# A nanobody against a DUF4878 domain-containing protein

The nanobody covered a surface of helices, strands and loops on a DUF4878 domain-containing protein from Actinomycetota. None of these binders was made or assayed, so all structures and outcomes are computed.

Target: MRRKPTALALAVALAAAFAACGESDQEQAREVAQDYVEASNEGDFEAVCELYSQQFIEELGVGDCAAFVEENSSGAESELELVDVRAREDVATADIDIVSEGGGPIRVGLRMELNDADEWEIVSLQ

Starting nanobody: QVQLQESGGGLVQAGGSLRLSCAASGSNYRISAMGWYRQAPGKQREFVAISDIGGTNYAGSVKGRFTISRDNAKNTVYLQMNSLEPEDTAVYYCNVYNIFREYWGQGTQVTVSA

Computed backbone of the complex, before any changes:
Amino acid sequence: MRRKPTALALAVALAAAFAACGESDQEQAREVAQDYVEASNEGDFEAVCELYSQQFIEELGVGDCAAFVEENSSGAESELELVDVRAREDVATADIDIVSEGGGPIRVGLRMELNDADEWEIVSLQ
Amino acid sequence: QVQLQESGGGLVQAGGSLRLSCAASGSNYRISAMGWYRQAPGKQREFVAISDIGGTNYAGSVKGRFTISRDNAKNTVYLQMNSLEPEDTAVYYCNVYNIFREYWGQGTQVTVSA
Repeated sequence: MRRKPTALALAVALAAAFAACGESDQEQAREVAQDYVEASNEGDFEAVCELYSQQFIEELGVGDCAAFVEENSSGAESELELVDVRAREDVATADIDIVSEGGGPIRVGLRMELNDADEWEIVSLQ
Repeated sequence: QVQLQESGGGLVQAGGSLRLSCAASGSNYRISAMGWYRQAPGKQREFVAISDIGGTNYAGSVKGRFTISRDNAKNTVYLQMNSLEPEDTAVYYCNVYNIFREYWGQGTQVTVSA
């Protein structure tokens, strides 16, 4: 289901004085990418896995997502930095730099899609 | 679990060329980025070149002389090093990222004599 305002969201829009949401898809997708970066850097791999879509978790083929991500993470010697997020319709991508000691950054990506509850989820890593 | 096999290092005279190779095997996941770093004696490891989703990037000191390329079917990255200078002498390390974690090769020695 594509993202659409709920009746409550329309009511907020009618009371438009509450907030300028401008780029709300972009900002919402950016928030998910930011949460991914922060959870990864903090080693909160359960939080990382909560940002993955269920389909992506199934594609990993693992019984314990958090344990898998921990075993396969770049570890404490690397840090992720969010570079850019671009949202268009129900798809978004984020560019992330992996920064490690003694090296230049490695640019990687997140692909995100809106789910049926109009929440952005990570559906693949690039 | 990912295994990296580097080759192509050696001794060469200044002005010469070498081509380094690094083949990645054993990854159950897409190889997102492949690149090269180097470490000269007494110095910190430094970036040389990377091929990632942003394209290719080079350290300023090698731009125009070195070319990175990939063969995705073989999960292999190459570094063509032309117009080599004695300052290029270092151990060159392959660096690979398989969407989850970073892997480093054992290093291959490149020595450029005057």

Numbering is sequential along each chain, rather than by antibody convention.

## CDR3 and the surface around target I106

The first variant changed E to L at position 102, where the binder's CDR3 glutamate grazed target S74, S78, S100 and I106. Computed binding rose sharply, making this the running best. Leucine rested against I106, probably a good nonpolar match, and binder Y37 and F47 gained hydrogen bonds to the backbone of target G103 and G102.

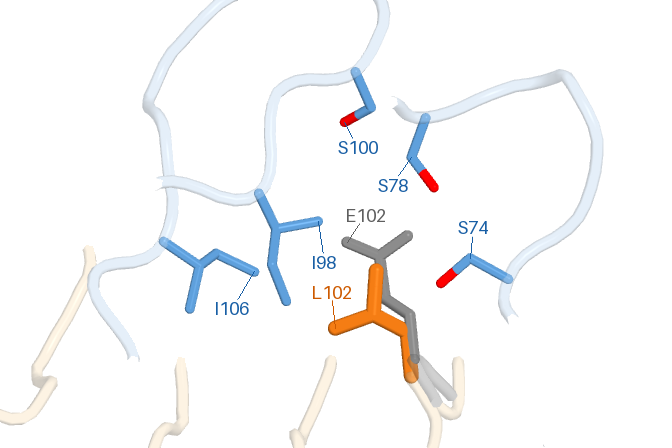
E to L at position 102 near target S100 and I106, with the old side chain gray, the new one orange and target residues blue. Only one of the repeated predictions is pictured each time, with dashes for its possible hydrogen bonds; the description keeps to bonds found in a majority of the models.

Next came F to Y at position 100, whose ring lay against target L60, F68 and L125. The variant was predicted to bind more weakly. Tyrosine kept those neighbors and added N72, but its hydroxyl may have been costly in such oily surroundings.

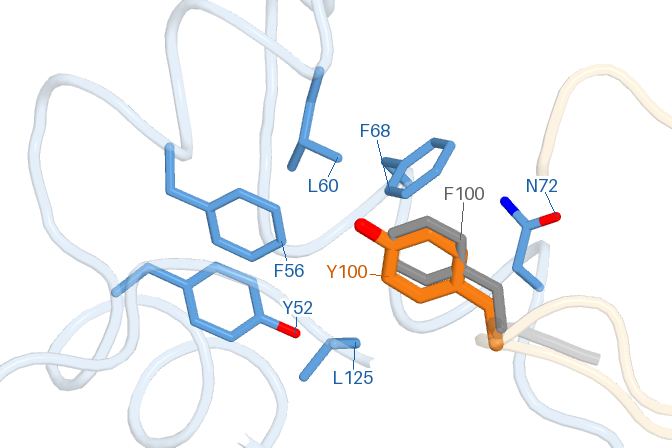
F to Y at position 100, beside target L60, F68 and L125.

S to Y at position 32, where CDR1 brushed target Q126, was paired with L to Y at position 102, against target I106. Computed binding fell steeply. No reliable complex emerged; crowding by either ring is only a conjecture.

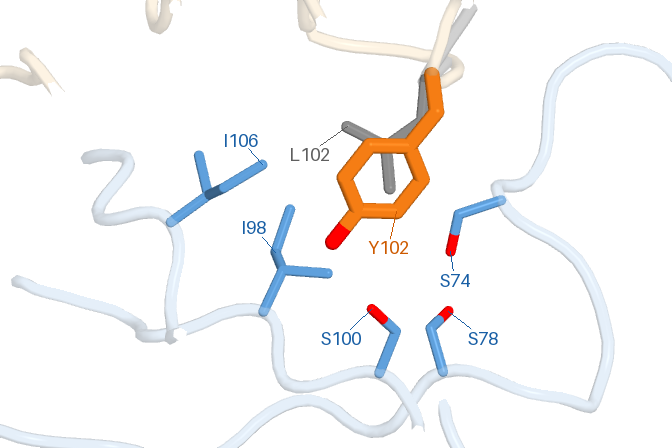
L to Y at position 102, near target S100 and I106.

Another variant combined I to Q at position 50 in CDR2 with N to I at position 95 in CDR3. The isoleucine had leaned on target I106, which the asparagine only skimmed. Predicted binding was much worse. Glutamine still met I106 and hydrogen-bonded to the target's P105 backbone, while binder I95 remained peripheral. Burying an amide may have cost more than the bond returned, though either replacement could be responsible.

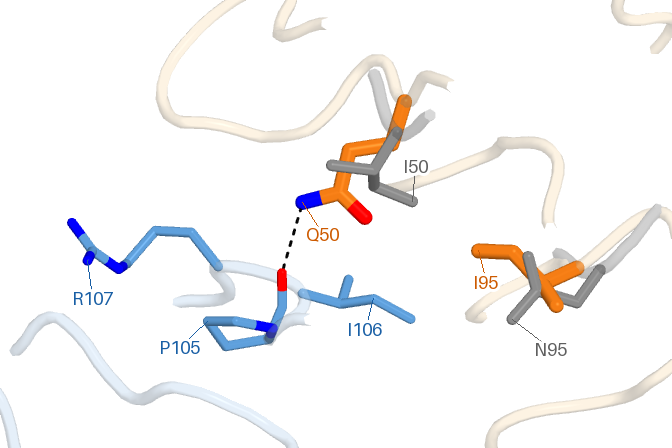
I to Q at position 50 and N to I at position 95, with target P105, I106 and R107.

## The strand at target R107 and the neighboring loops

I to F at position 53, against target R107 and V108, accompanied L to E at position 102, against target I106. The pair was predicted to bind more tightly and became the running best. Phenylalanine additionally covered target T93, D95, G109 and Q126, and formed a backbone hydrogen bond with R107; glutamate retained the I106 contact. A broad ring plausibly suits this strand surface, though its contribution was not isolated.

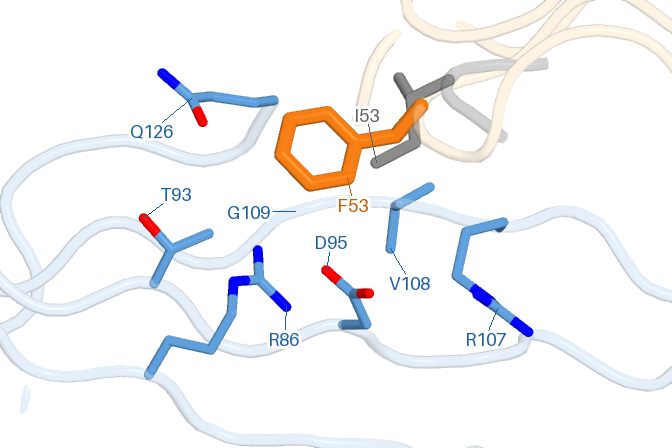
I to F at position 53, among target T93, R107, V108 and Q126.

D to E at position 52 was tried with E to F at position 102. The aspartate had touched target R107 and hydrogen-bonded to its backbone, while the glutamate met target I106. Together they were expected to hurt considerably. Binder E52 preserved both interactions, and binder F102 added contacts with target S74, I98 and S100, so the contacts do not explain the loss.

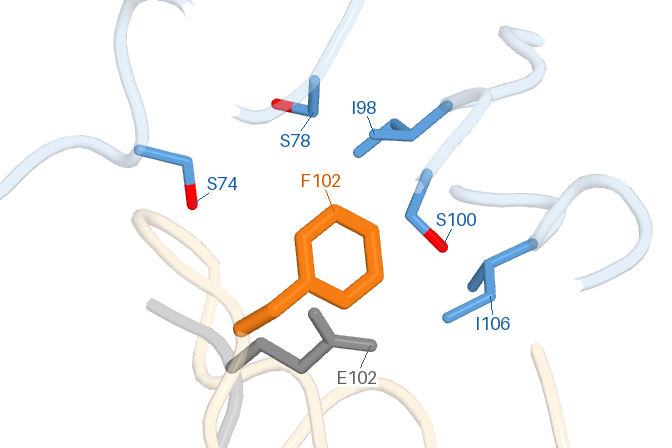
E to F at position 102, near target I98, S100 and I106.

S to V at position 32, on the fringe of target V108 and Q126, came with R to N at position 101, which hydrogen-bonded to the target's E71 backbone. Computed binding dropped a long way. Valine settled against both neighbors, and asparagine bonded to target N72 instead. Losing a long, positive side chain near E71 may have mattered, but the effects were inseparable.

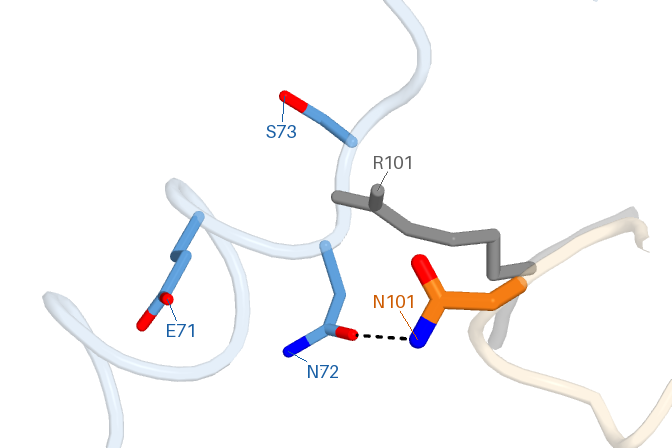
R to N at position 101, beside target E71, N72 and S73.

## CDR1 and the helical face

Y to N at position 29 removed a ring lying on target F68, while Y to W at position 97 enlarged one touching target I98, I106 and V108. The variant was predicted to bind far more weakly. Asparagine hardly reached F68, tryptophan lost V108, and binder F100 left target L60, suggesting poorer nonpolar packing overall.

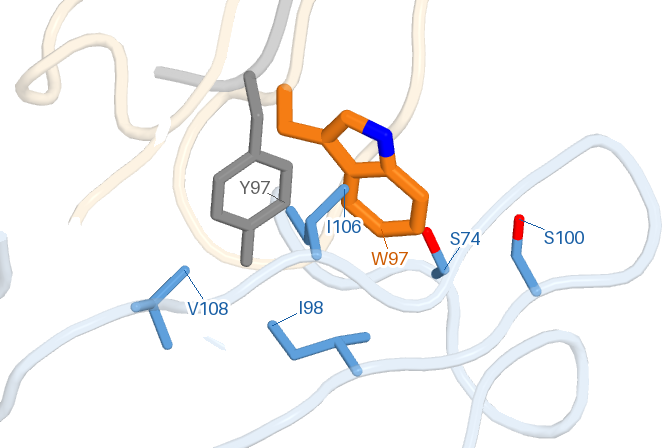
Y to W at position 97, with target I98, I106 and V108.

N to T at position 28 altered a residue without a persistent target contact. Computed binding went down heavily. The nanobody shifted, threonine merely grazed target N72, and binder D52 lost target R107. Asparagine may help shape CDR1.

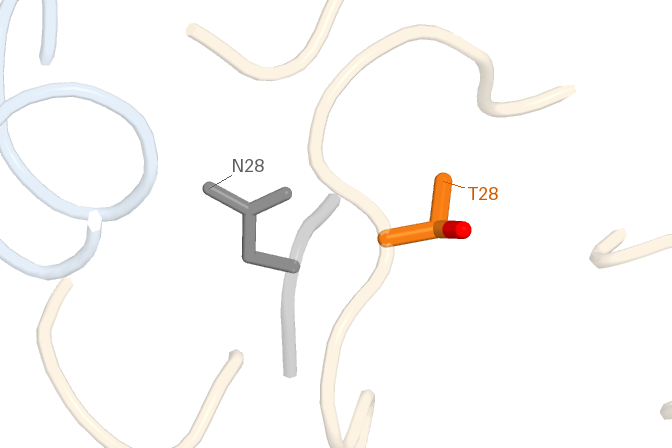
N to T at position 28, with the old binder overlaid on the new pose and no target residue near enough to draw.

## CDR3 beside target N72

F to T at position 100 was combined with R to K at position 101. The ring had contacted target L60, F68 and L125, and the arginine had bonded to the target's E71 backbone. This variant was predicted to bind better and was carried forward. Threonine hydrogen-bonded with target N72 and S74 and touched L80 and I98; lysine also made a backbone bond with N72. Binder Y29 reached target F56 and L125, perhaps using vacated space. The pair apparently allowed a new polar fit.

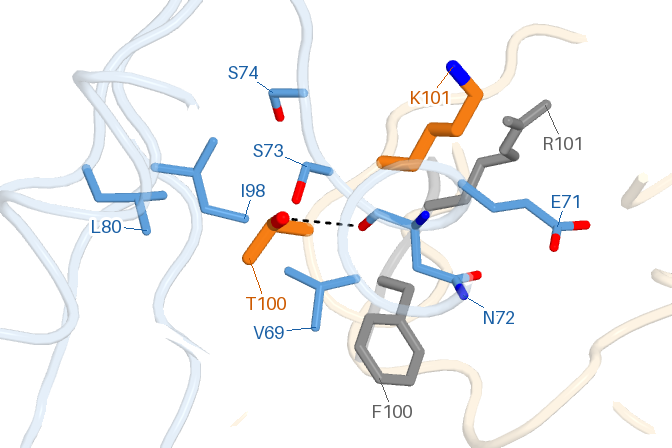
F to T at position 100 and R to K at position 101, near target E71, N72 and S74.

I to F at position 99 changed a side chain touching target F68, N72 and L125. Computed binding went up, giving a new running best. Phenylalanine kept those partners and reached V69, probably filling the hydrophobic recess more completely.

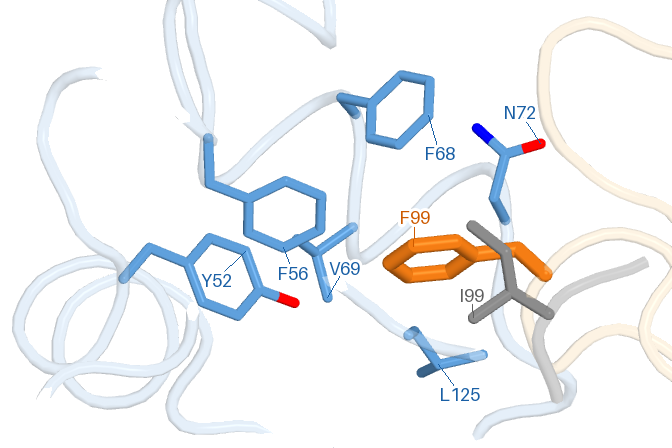
I to F at position 99, among target F68, V69, N72 and L125.

A to M at position 33, against target I106, was joined by F to H at position 99, in that recess. Predicted binding became far worse. The complex could not be modelled reliably; methionine's bulk and histidine's polarity were both possible causes.

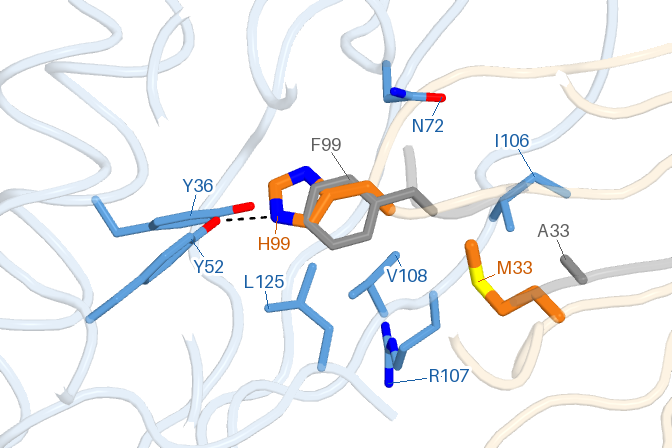
A to M at position 33 and F to H at position 99, with target N72, I106 and L125.

F to L at position 99 alone replaced the ring touching target F68, V69, N72 and L125. It was expected to hurt greatly. Leucine, like isoleucine, missed V69, suggesting that nonpolar character was insufficient without the ring's reach.

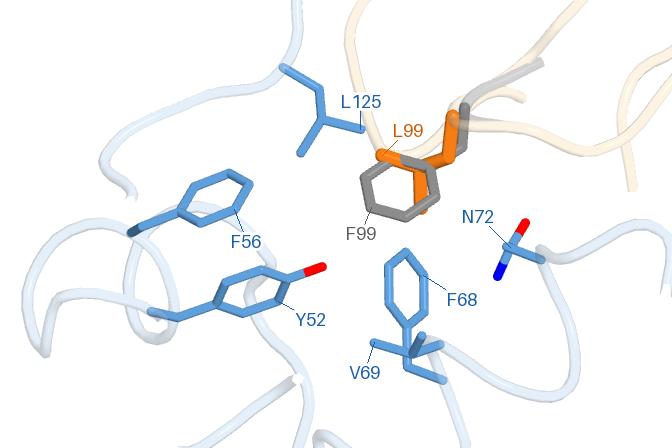
F to L at position 99, beside target F68, V69 and L125.

## Contacts across the three loops

N to P at position 28 replaced an asparagine that now touched target F68 and hydrogen-bonded to N72. The variant was predicted to bind much more weakly. Proline retained F68 but lost the bond, and binder Y29 lost its bond to target L125, again suggesting sensitivity to CDR1 shape.

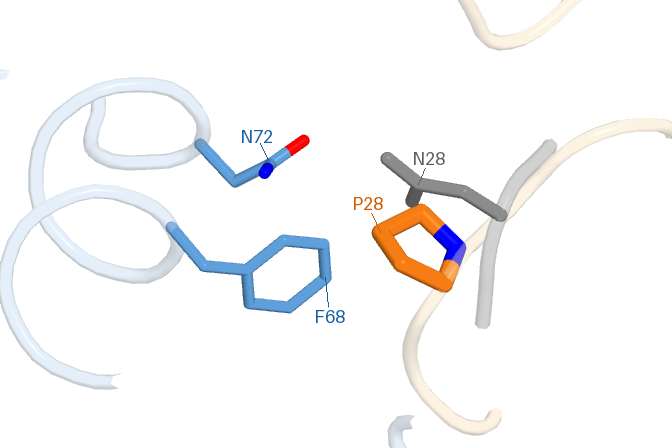
N to P at position 28, beside target F68 and N72.

D to N at position 52 neutralized the aspartate that lay against target R107 and bonded to its backbone. Computed binding declined steeply. Asparagine scarcely touched R107, and binder Y29 lost target F56 and L125. The negative charge probably helped secure CDR2 beside the arginine.

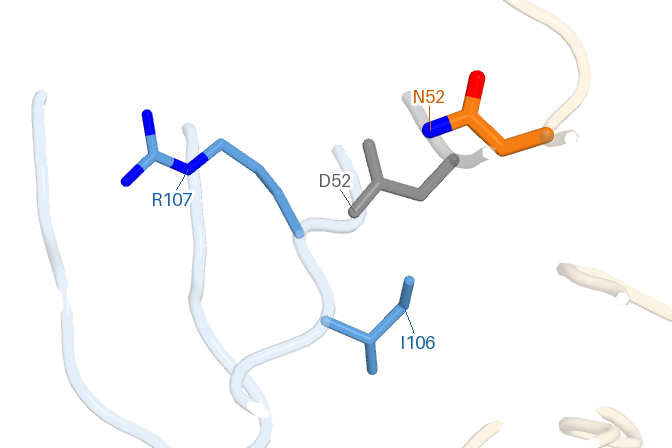
D to N at position 52, near target I106 and R107.

T to F at position 100 and K to R at position 101 restored the starting residues. Both outgoing residues had hydrogen-bonded to target N72; threonine also touched I98, and lysine E71 and S73. Predicted binding was far worse. Those bonds vanished, and as binder F100 returned to target L60, F68 and L125, binder F99 lost F68 and N72. The adjacent rings may have competed for one patch.

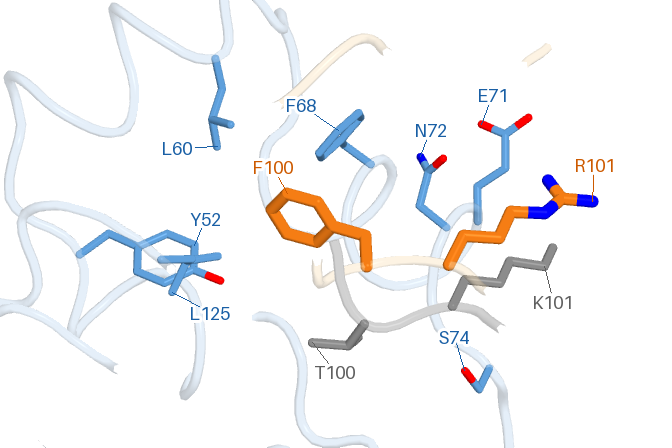
T to F at position 100 and K to R at position 101, near target F68, E71, N72 and L125.

R to F at position 30 removed a hydrogen bond to the target's L125 backbone, while F to H at position 53 changed the ring spanning target T93, R107, V108, G109 and Q126. The pair was expected to hurt substantially. Binder F30 met target F56, L60 and L125, apparently displacing binder Y29. Histidine bonded to target D95 but lost T93. Either change could have outweighed the new contacts.

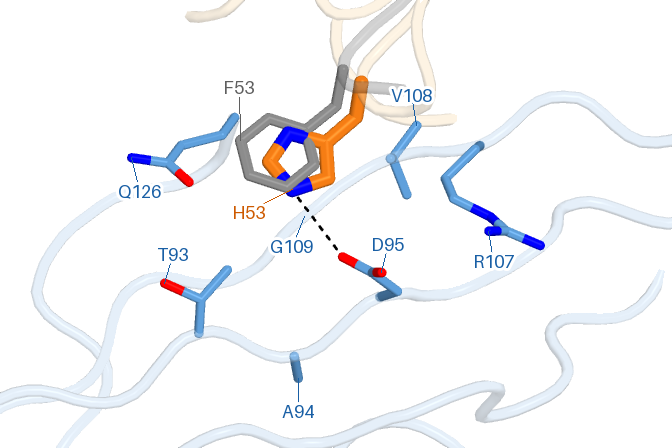
F to H at position 53, among target T93, D95, R107 and V108.

## What the target surface favors

The best design carried F53, F99, T100 and K101. It was predicted to bind far better than the start, with a confidently modelled interface.

Final nanobody: QVQLQESGGGLVQAGGSLRLSCAASGSNYRISAMGWYRQAPGKQREFVAISDFGGTNYAGSVKGRFTISRDNAKNTVYLQMNSLEPEDTAVYYCNVYNFTKEYWGQGTQVTVSA

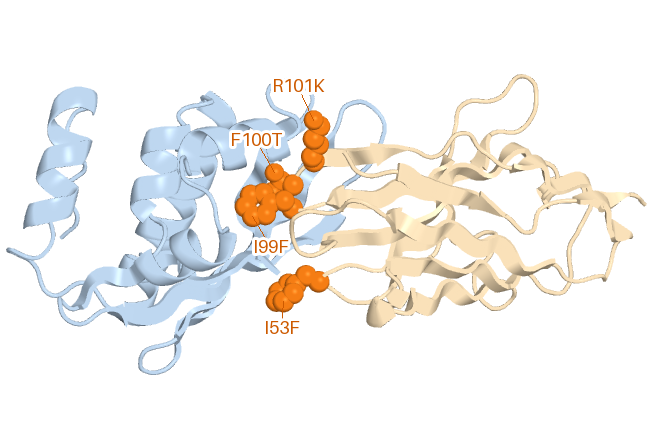
The final complex, with the target pale blue, the binder pale orange and side chains differing from the start as orange spheres.

The predictions favor phenylalanine at binder position 99, filling the recess at target F68, V69 and L125, followed by a small polar residue and lysine at 100 and 101, bonded to target N72. Across the target's R107 strand, they favor aspartate at binder position 52 and, less certainly, phenylalanine at 53. Binder N28 is worth preserving, as, on evidence from paired replacements, are Y29, R30, I50 and Y97. Leucine at 102 helped computed binding early, but was not tried in the final setting.

They disfavor neutralizing binder position 52, shrinking 99, placing rings at both 99 and 100, and probably adding bulk at 32 or 33 or a ring at 102.